The binder covers a patch of β-strands and neighboring loops on a surface antigen domain-containing protein from Streptomyces, where a stretch near the start of the target chain lies beside its C-terminal end. All structures and binding outcomes described here are computed predictions; none has been measured.

The target sequence, possibly one domain of the protein: MTAGALAVLSVLLSVPSAEATGSAARQGNRITVYGSGLHVDSVTTARTPHRIHAQALLTLREKNGKRKRNLRGWTSADTNGDTDHTSWSINENFPNGSRLCTEWKDLSGQILPGMACMIIHR

The starting design, a 67-residue minibinder: MELVNELYPDYIERLRKDFADDGLDVNLYRAPGGGYNIVFSDDDEIHPYYYSDEAMAAQAAAALADD

In silico complex, binder last:
């Protein structure tokens, strides 16, 4: 009887669903998605180089890429050194194969290169 | 840059099946400095998605337990 091993395994299996914190980057833009499976708790995005009054947009794109919607509108960033960053609380499930993408613009409204996307999958 | 599909063969095969109809292949690479990239690719583009060692293991275990 290995009751101790079973108790430890049970506790580990009782913790929240497997963490699926993943990230992706493109041309200085980084998206990090915190969550598990198809559930997203929050999204953080960061971009280098810093731009004065930079803002970030969070969009949801369907698996086939045909539809997109704004999940969070243009949001002001905090700056740390040469990096702008912001975060959003989401707490939502998304279909398998969906992508969450972040884009950035500067104070002139010009969209900056480097849309970064993270796929949501099981 | 090292291809390591054999470390998570059932999970990578599951992902390949899930995304085959979208024309995407799936491969697993060991990332420099630790962690993994799950790379989804087609004829035109390659999309790497990074997961730490812990995230990769937890994700794979959870997905296959529900199959």
């Amino acid at each position: 009887m290995t009751a101790g091993a079973l108790a430890v395994l049970s506790v580990l299996l009782s913790v929240p669903s497997a963490e699926a914190t993943g990230s992706a980057a493109r041309q200085g833009n980084r998206i990090t998605v915190y969550g598990s499976g198809l559930h997203v708790d929050s999204v953080t995005t960061a971009r280098t180089p810093h731009r004065i009054h930079a803002q970030a947009l969070l969009t949801l794109r369907e698996k086939n890429g045909k539809r997109k919607r704004n999940l969070r509108g243009w949001t002001s960033a905090d700056t740390n050194g040469d990096t702008d960053h912001t975060s959003w609380s989401i707490n939502e499930n998304f279909p398998n194969g969906s992508r969450l993408c972040t884009e950035w613009k500067d104070l002139s409204g010009q969209i900056l290169p480097g849309m970064a996307c993270m796929i949501i999958h099981r | 840059m090292e291809l390591v599909n054999e470390l998570y063969p059932d999970y990578i095969e599951r992902l390949r099946k899930d995304f085959a109809d979208d024309g995407l292949d799936v491969n697993l690479y060991r990332a420099p400095g630790g962690g993994y990239n799950i790379v989804f690719s087609d004829d035109d583009e390659i999309h790497p998605y990074y997961y730490s060692d812990e995230a990769m293991a937890a994700q794979a275990a959870a997905a296959l337990a529900d199959d």

In the starting model, the binder's third strand runs along target Ser23, while side chains from its helices and strands gather around target His121. Each variant makes one edit to the parent sequence, meaning the best binder design so far.

Is the A58S variant predicted to improve on the parent sequence? No, it is a step backward. Ala58, in the binder's second helix, rests against target Ala18, whereas serine finds no lasting contact. A polar hydroxyl probably suits this small nonpolar contact less well than a bare methyl group, and alanine stays.

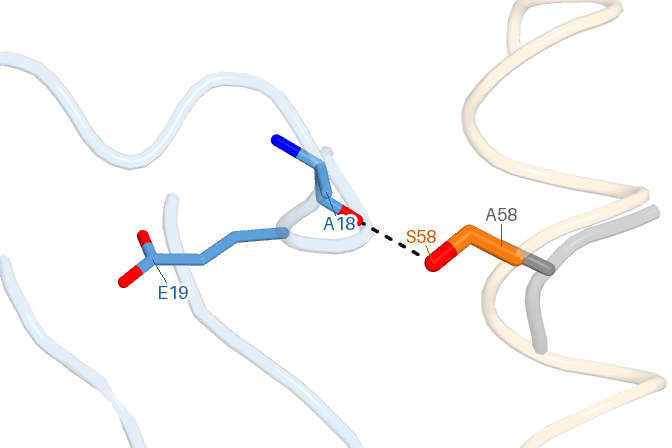
A58S near target Ala18 and Glu19, with the old side chain in gray, the new one in orange and target residues in blue. Each close-up shows one of several predicted models, with close polar atoms joined by dashes; the text goes by what most predictions agree on, which may be fewer bonds.

Does Q59M impair binding to the target? No, it improves predicted binding. Glutamine and methionine both lie against target His121 from the binder's second helix. Since the partner is unchanged, the gain may come from a flexible, nonpolar side chain fitting the histidine ring better than an amide does. Met59 is carried forward.

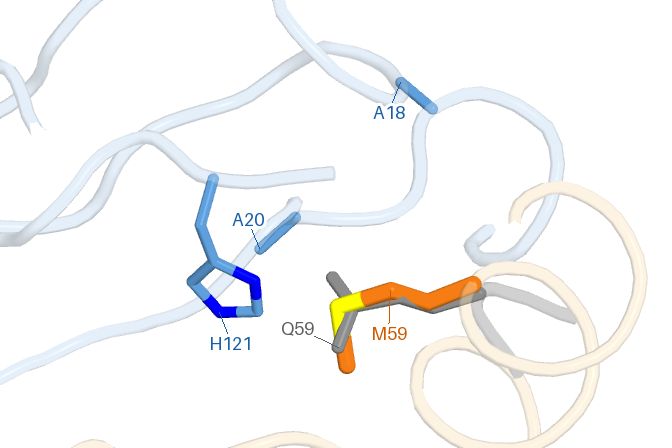
Q59M with target Ala18, Ala20 and His121.

How would Y49W change the binder's engagement with the target? It strengthens the modelled engagement. On the binder's third strand, tyrosine touches target Ala24, Met118 and Ile119. Tryptophan keeps Met118, reaches target Ala20, Thr21, Gly22, Val33, Ile120 and His121, and hydrogen-bonds to the Ile119 backbone. The larger ring plausibly fills this surface better.

The whole binder also shifts, so the gain may not be purely local. Binder His47 now engages target Cys117 and binder Arg14 meets target Arg122, while the losses include the backbone hydrogen bond between binder Tyr50 and target Ser23. Trp49 joins the parent sequence.

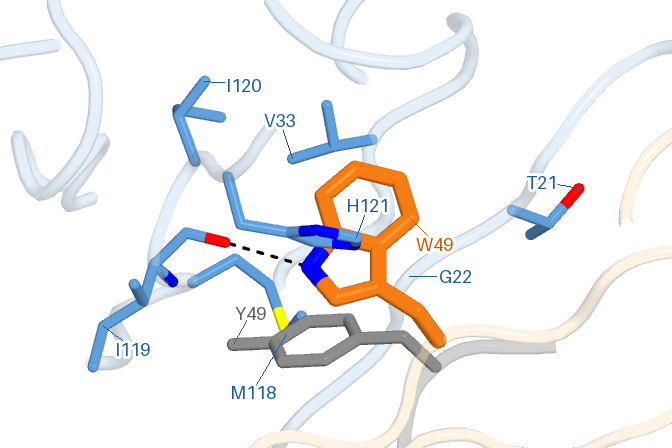
Y49W, with the old binder laid onto the new pose, among target Thr21, Gly22, Val33 and Met118 through His121.

How does E45D change binding? It erodes predicted binding. Either acid in this binder loop forms a salt bridge with target Arg26. Elsewhere, binder Pro48 stops pressing on target Ser23, and binder Asp66 gains a salt bridge with target Arg122. Aspartate's shorter reach may tug on the loop, but the contacts give no clear explanation. Glu45 stays.

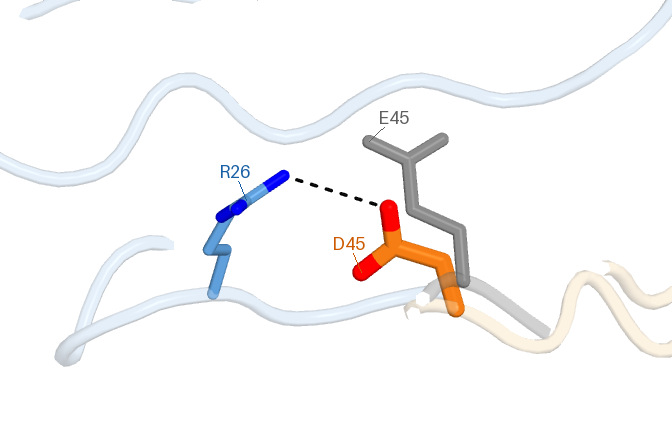
E45D beside target Arg26.

Is there any binding benefit from P48I? Yes, there is a predicted benefit. Both residues pair the backbone of the binder's third strand with that of target Ser23, and isoleucine actually gives up proline's packing there. The contacts do not explain the gain, though β-branched isoleucine generally suits a strand much better than proline does. Ile48 is kept.

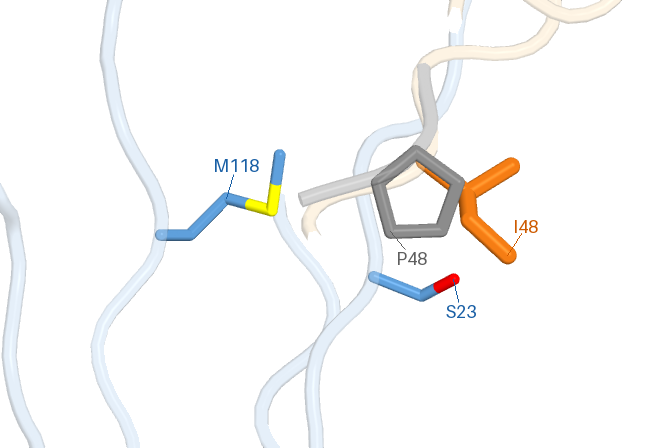
P48I with target Ser23 and Met118.

Is the L15M variant better than, worse than or the same as the parent sequence? It is predicted to be worse. In the current parent, Leu15 on the binder's first helix touches target His121. Methionine meets target Arg122 instead, as does binder Met59. Branched leucine against the histidine seems the more useful arrangement, and it is retained.

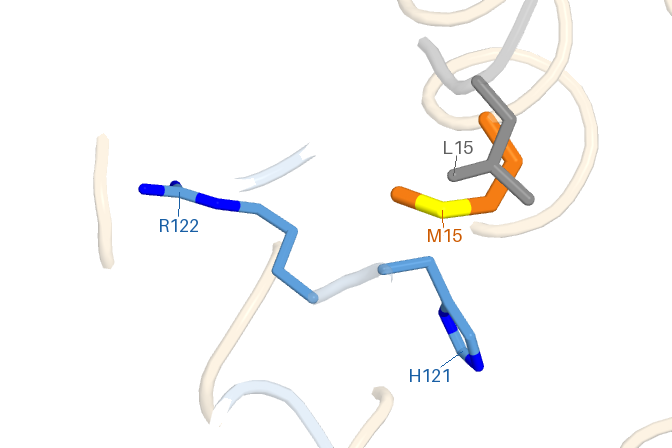
L15M with target His121 and Arg122.

Is H47D expected to be an improvement on the parent sequence? No, it is a large step backward. From the binder's third strand, histidine lies on target Met118 and Ile119 and hydrogen-bonds to the backbone at Cys117 and Ile119. Aspartate keeps all but the Cys117 bond. Nearby, binder Asp44 loses target Arg26, and binder Glu45 switches from target Arg99 to Arg26. A likely cost is partly burying a negative charge beside nonpolar side chains and an already acidic binder loop. His47 stays.

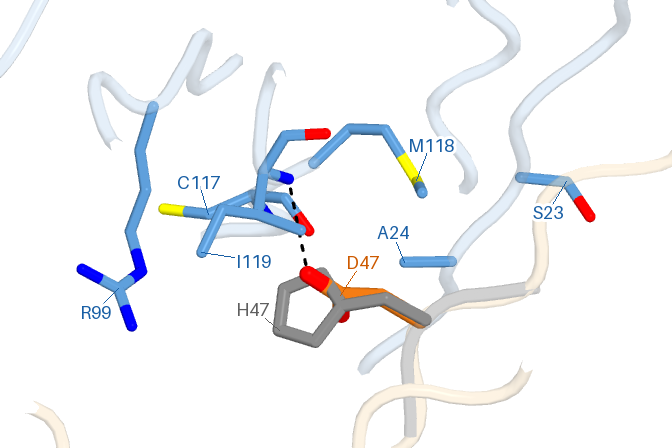
H47D with target Ser23, Ala24, Arg99 and Cys117 through Ile119.

Does R14M impair binding? No, computed binding improves. Arginine on the binder's first helix sits against target Arg122, bringing like charges together. Methionine preserves the contact without the charge. Binder Asp18 also gains a salt bridge to Arg122, and binder Met59 reaches target Gly37. Relief of repulsion is a reasonable explanation, and Met14 is carried forward.

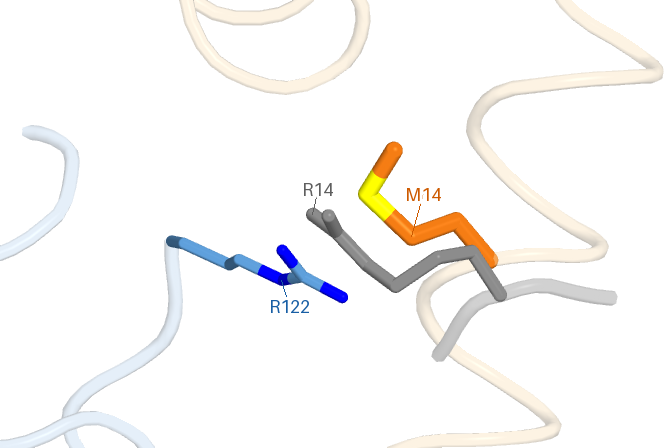
R14M beside target Arg122.

How would I38L change engagement with the target? It leaves predicted engagement about the same. Isoleucine on the binder's second strand only grazes target His121, while leucine settles against it. However, binder Leu15 moves from His121 to target Arg122, so one contact may simply replace another. The parent sequence keeps Ile38.

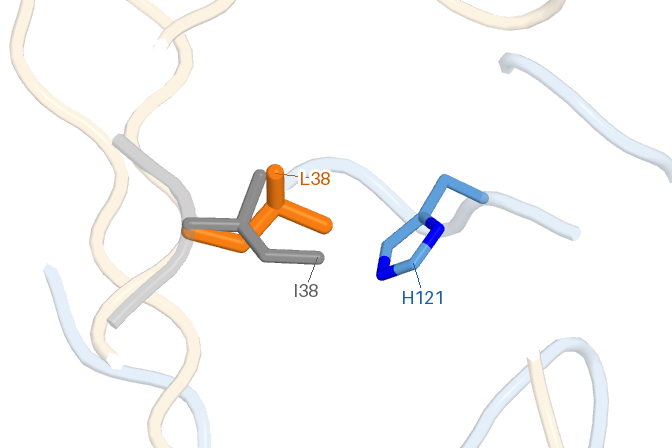
I38L beside target His121.

What does W49Y do to binding? It erodes binding in the model. Tyrosine on the binder's third strand keeps the hydrogen bond to the target's Ile119 backbone and much of the packing, but no longer reaches target Val33 or Gly35. Binder Leu15, Asp44 and Ser52 also lose contacts. This supports the inference that tryptophan's breadth matters here, and Trp49 remains.

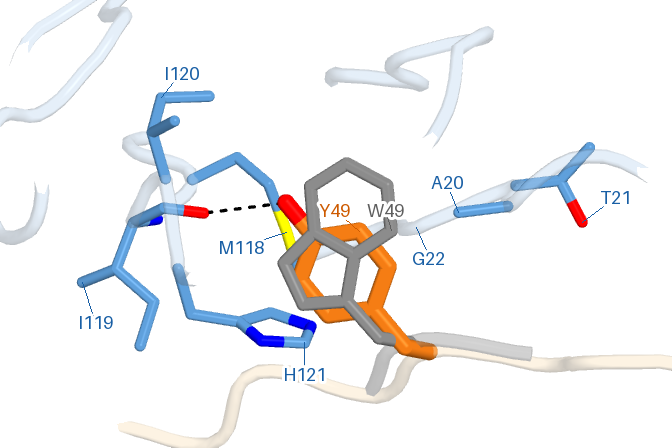
W49Y among target Ala20 through Gly22 and Met118 through His121.

Does D18L bring any binding benefit? None; it is predicted to be a major liability. Aspartate on the binder's first helix hydrogen-bonds to target Asn96 and forms a salt bridge with target Arg122. Leucine can do neither, although it keeps the backbone hydrogen bond to target Lys63 and leans on that residue. Among other rearrangements, Arg122 loses binder Met14 and picks up binder Met59 and Asp66. These new contacts apparently cannot replace a well-placed carboxylate, so Asp18 stays.

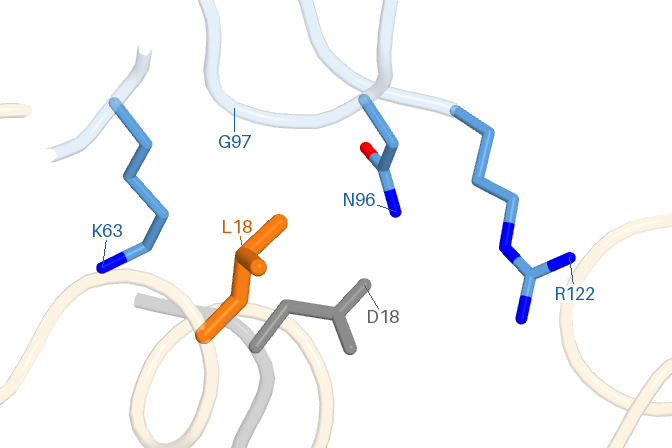
D18L with target Lys63, Asn96, Gly97 and Arg122.

Is the G33L variant better, worse or the same for binding? It is predicted to be about the same. Neither glycine nor leucine in this binder loop makes a persistent contact with the target, so the added side chain presumably has nothing to work with. The edit is not kept.

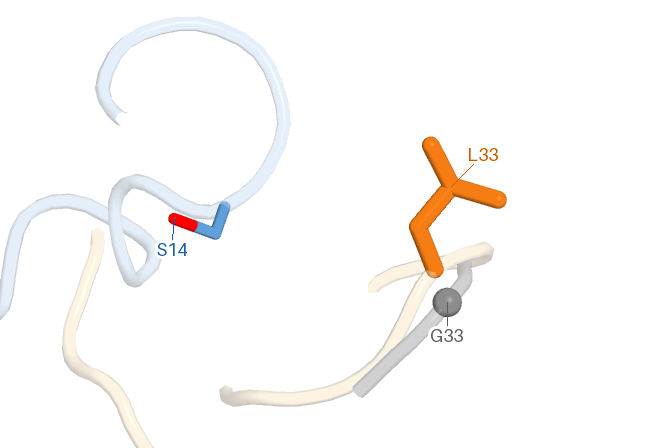
G33L with target Ser14.

Is the F19W variant predicted to improve on the parent sequence? No, the two are roughly equal. Either ring on the binder's first helix covers target Gly97, Ile119 and His121. Binder Asp22 gains a salt bridge with target Arg99, while binder Leu15 loses His121. Phenylalanine appears large enough for this patch and is retained.

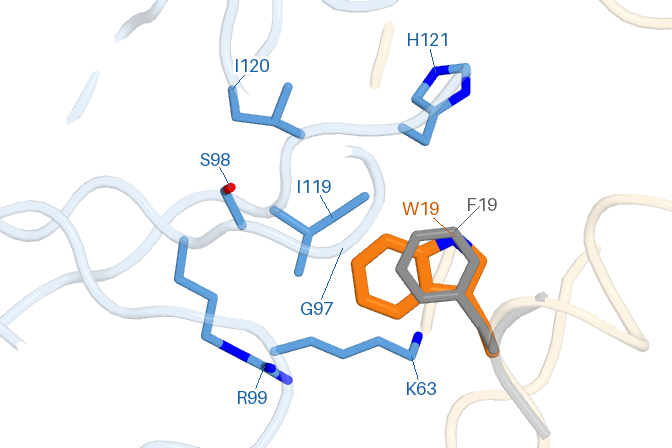
F19W with target Lys63, Gly97 through Arg99 and Ile119 through His121.

Does Y50I impair binding? No, predicted binding is left essentially intact. Both residues make the same backbone hydrogen bond from the binder's third strand to target Thr21, suggesting that the main chain does the work here. Binder Trp49 trades target Gly35 for Ala20, and binder Tyr51 and Ser52 give up some contact, with little net effect. Tyr50 stays.

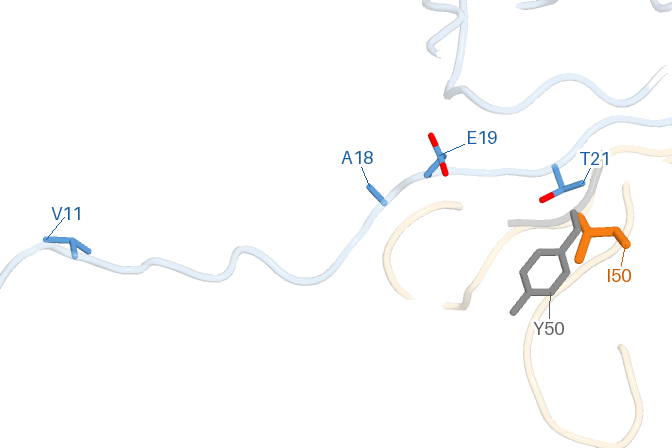
Y50I with target Val11, Ala18, Glu19 and Thr21.

How would M14Y change the binder's engagement? It weakens the computed engagement. Tyrosine on the first helix still lies against target Arg122 and even adds a hydrogen bond to it. Yet binder Asp18 loses its salt bridge to that arginine, and binder Tyr11 and Leu15 lose their contacts with target His121. The rigid ring may disturb a network that flexible methionine accommodates. Met14 is retained.

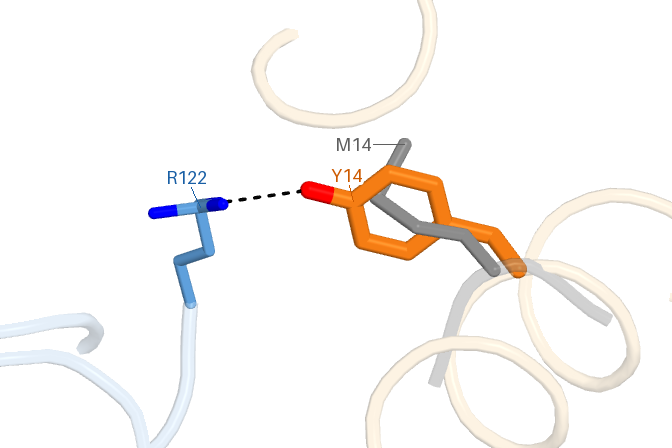
M14Y beside target Arg122.

How does H47M change binding? It leaves predicted binding about as it is. Methionine on the binder's third strand gives up histidine's hydrogen bonds to the target backbone but nestles against target Cys117, Met118 and Ile119. Binder Asp44 loses target Arg26, as it does with H47D. Packing may therefore substitute for these hydrogen bonds, which points to charge as the likelier problem with aspartate. The parent sequence keeps His47.

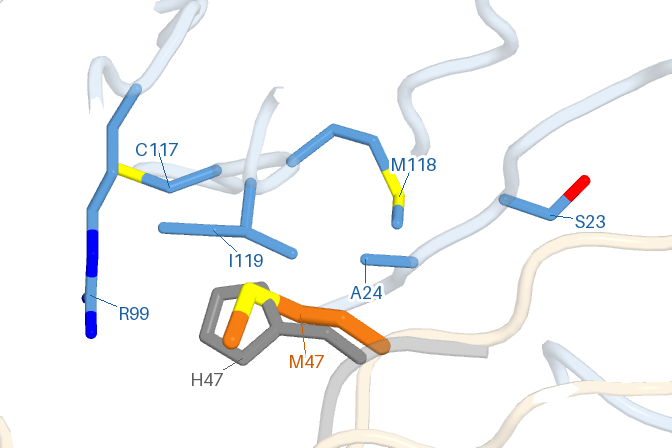
H47M with target Ser23, Ala24, Arg99 and Cys117 through Ile119.

The best design overall combines R14M, P48I, Y49W and Q59M. It is predicted to bind far better than the starting design, and its interface is modelled with confidence.

Its sequence: MELVNELYPDYIEMLRKDFADDGLDVNLYRAPGGGYNIVFSDDDEIHIWYYSDEAMAAMAAAALADD

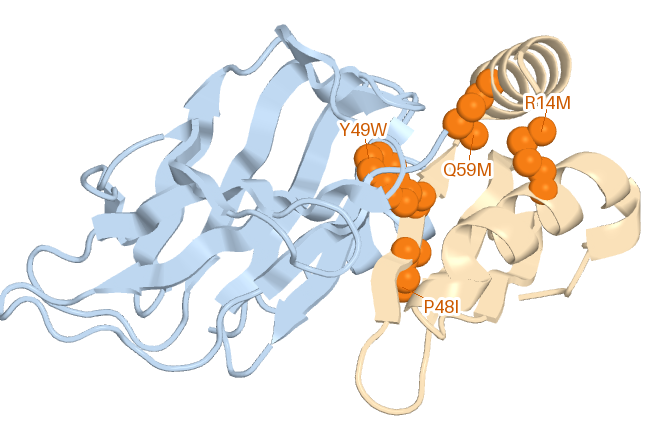
The whole final complex, with the target in pale blue, the binder in pale orange and the side chains changed by R14M, P48I, Y49W and Q59M as orange spheres.

Against this target, the predictions favor a binder strand that pairs with the target backbone, with binder positions 48, 50 and 52 meeting target Ser23, Thr21 and Glu19. Isoleucine is preferred to proline at 48, while 50 accepts tyrosine or isoleucine. Between them, position 49 favors tryptophan, broad enough to span target Val33, Gly35, Met118 and His121. Position 47 accepts histidine or methionine against target Met118 and Ile119.

Around target His121, the models favor a largely nonpolar enclosure of binder Leu15, Phe19, Phe40 and Met59, with hydrogen bonds from binder Tyr11 and Tyr51. The target's basic rim is best met by acids, notably binder Asp18 facing target Arg122 and Asn96, and binder Glu45 facing target Arg26 and Arg99. Uncharged, flexible methionine suits binder position 14 beside Arg122.

On the binder, the predictions argue most strongly against aspartate at 47 and against trading the acid at 18 for leucine. They also disfavor a positive charge or a tyrosine ring at 14, methionine at 15, a shorter acid at 45 and serine at 58, and they offer no reward for extra bulk at 19 or 33.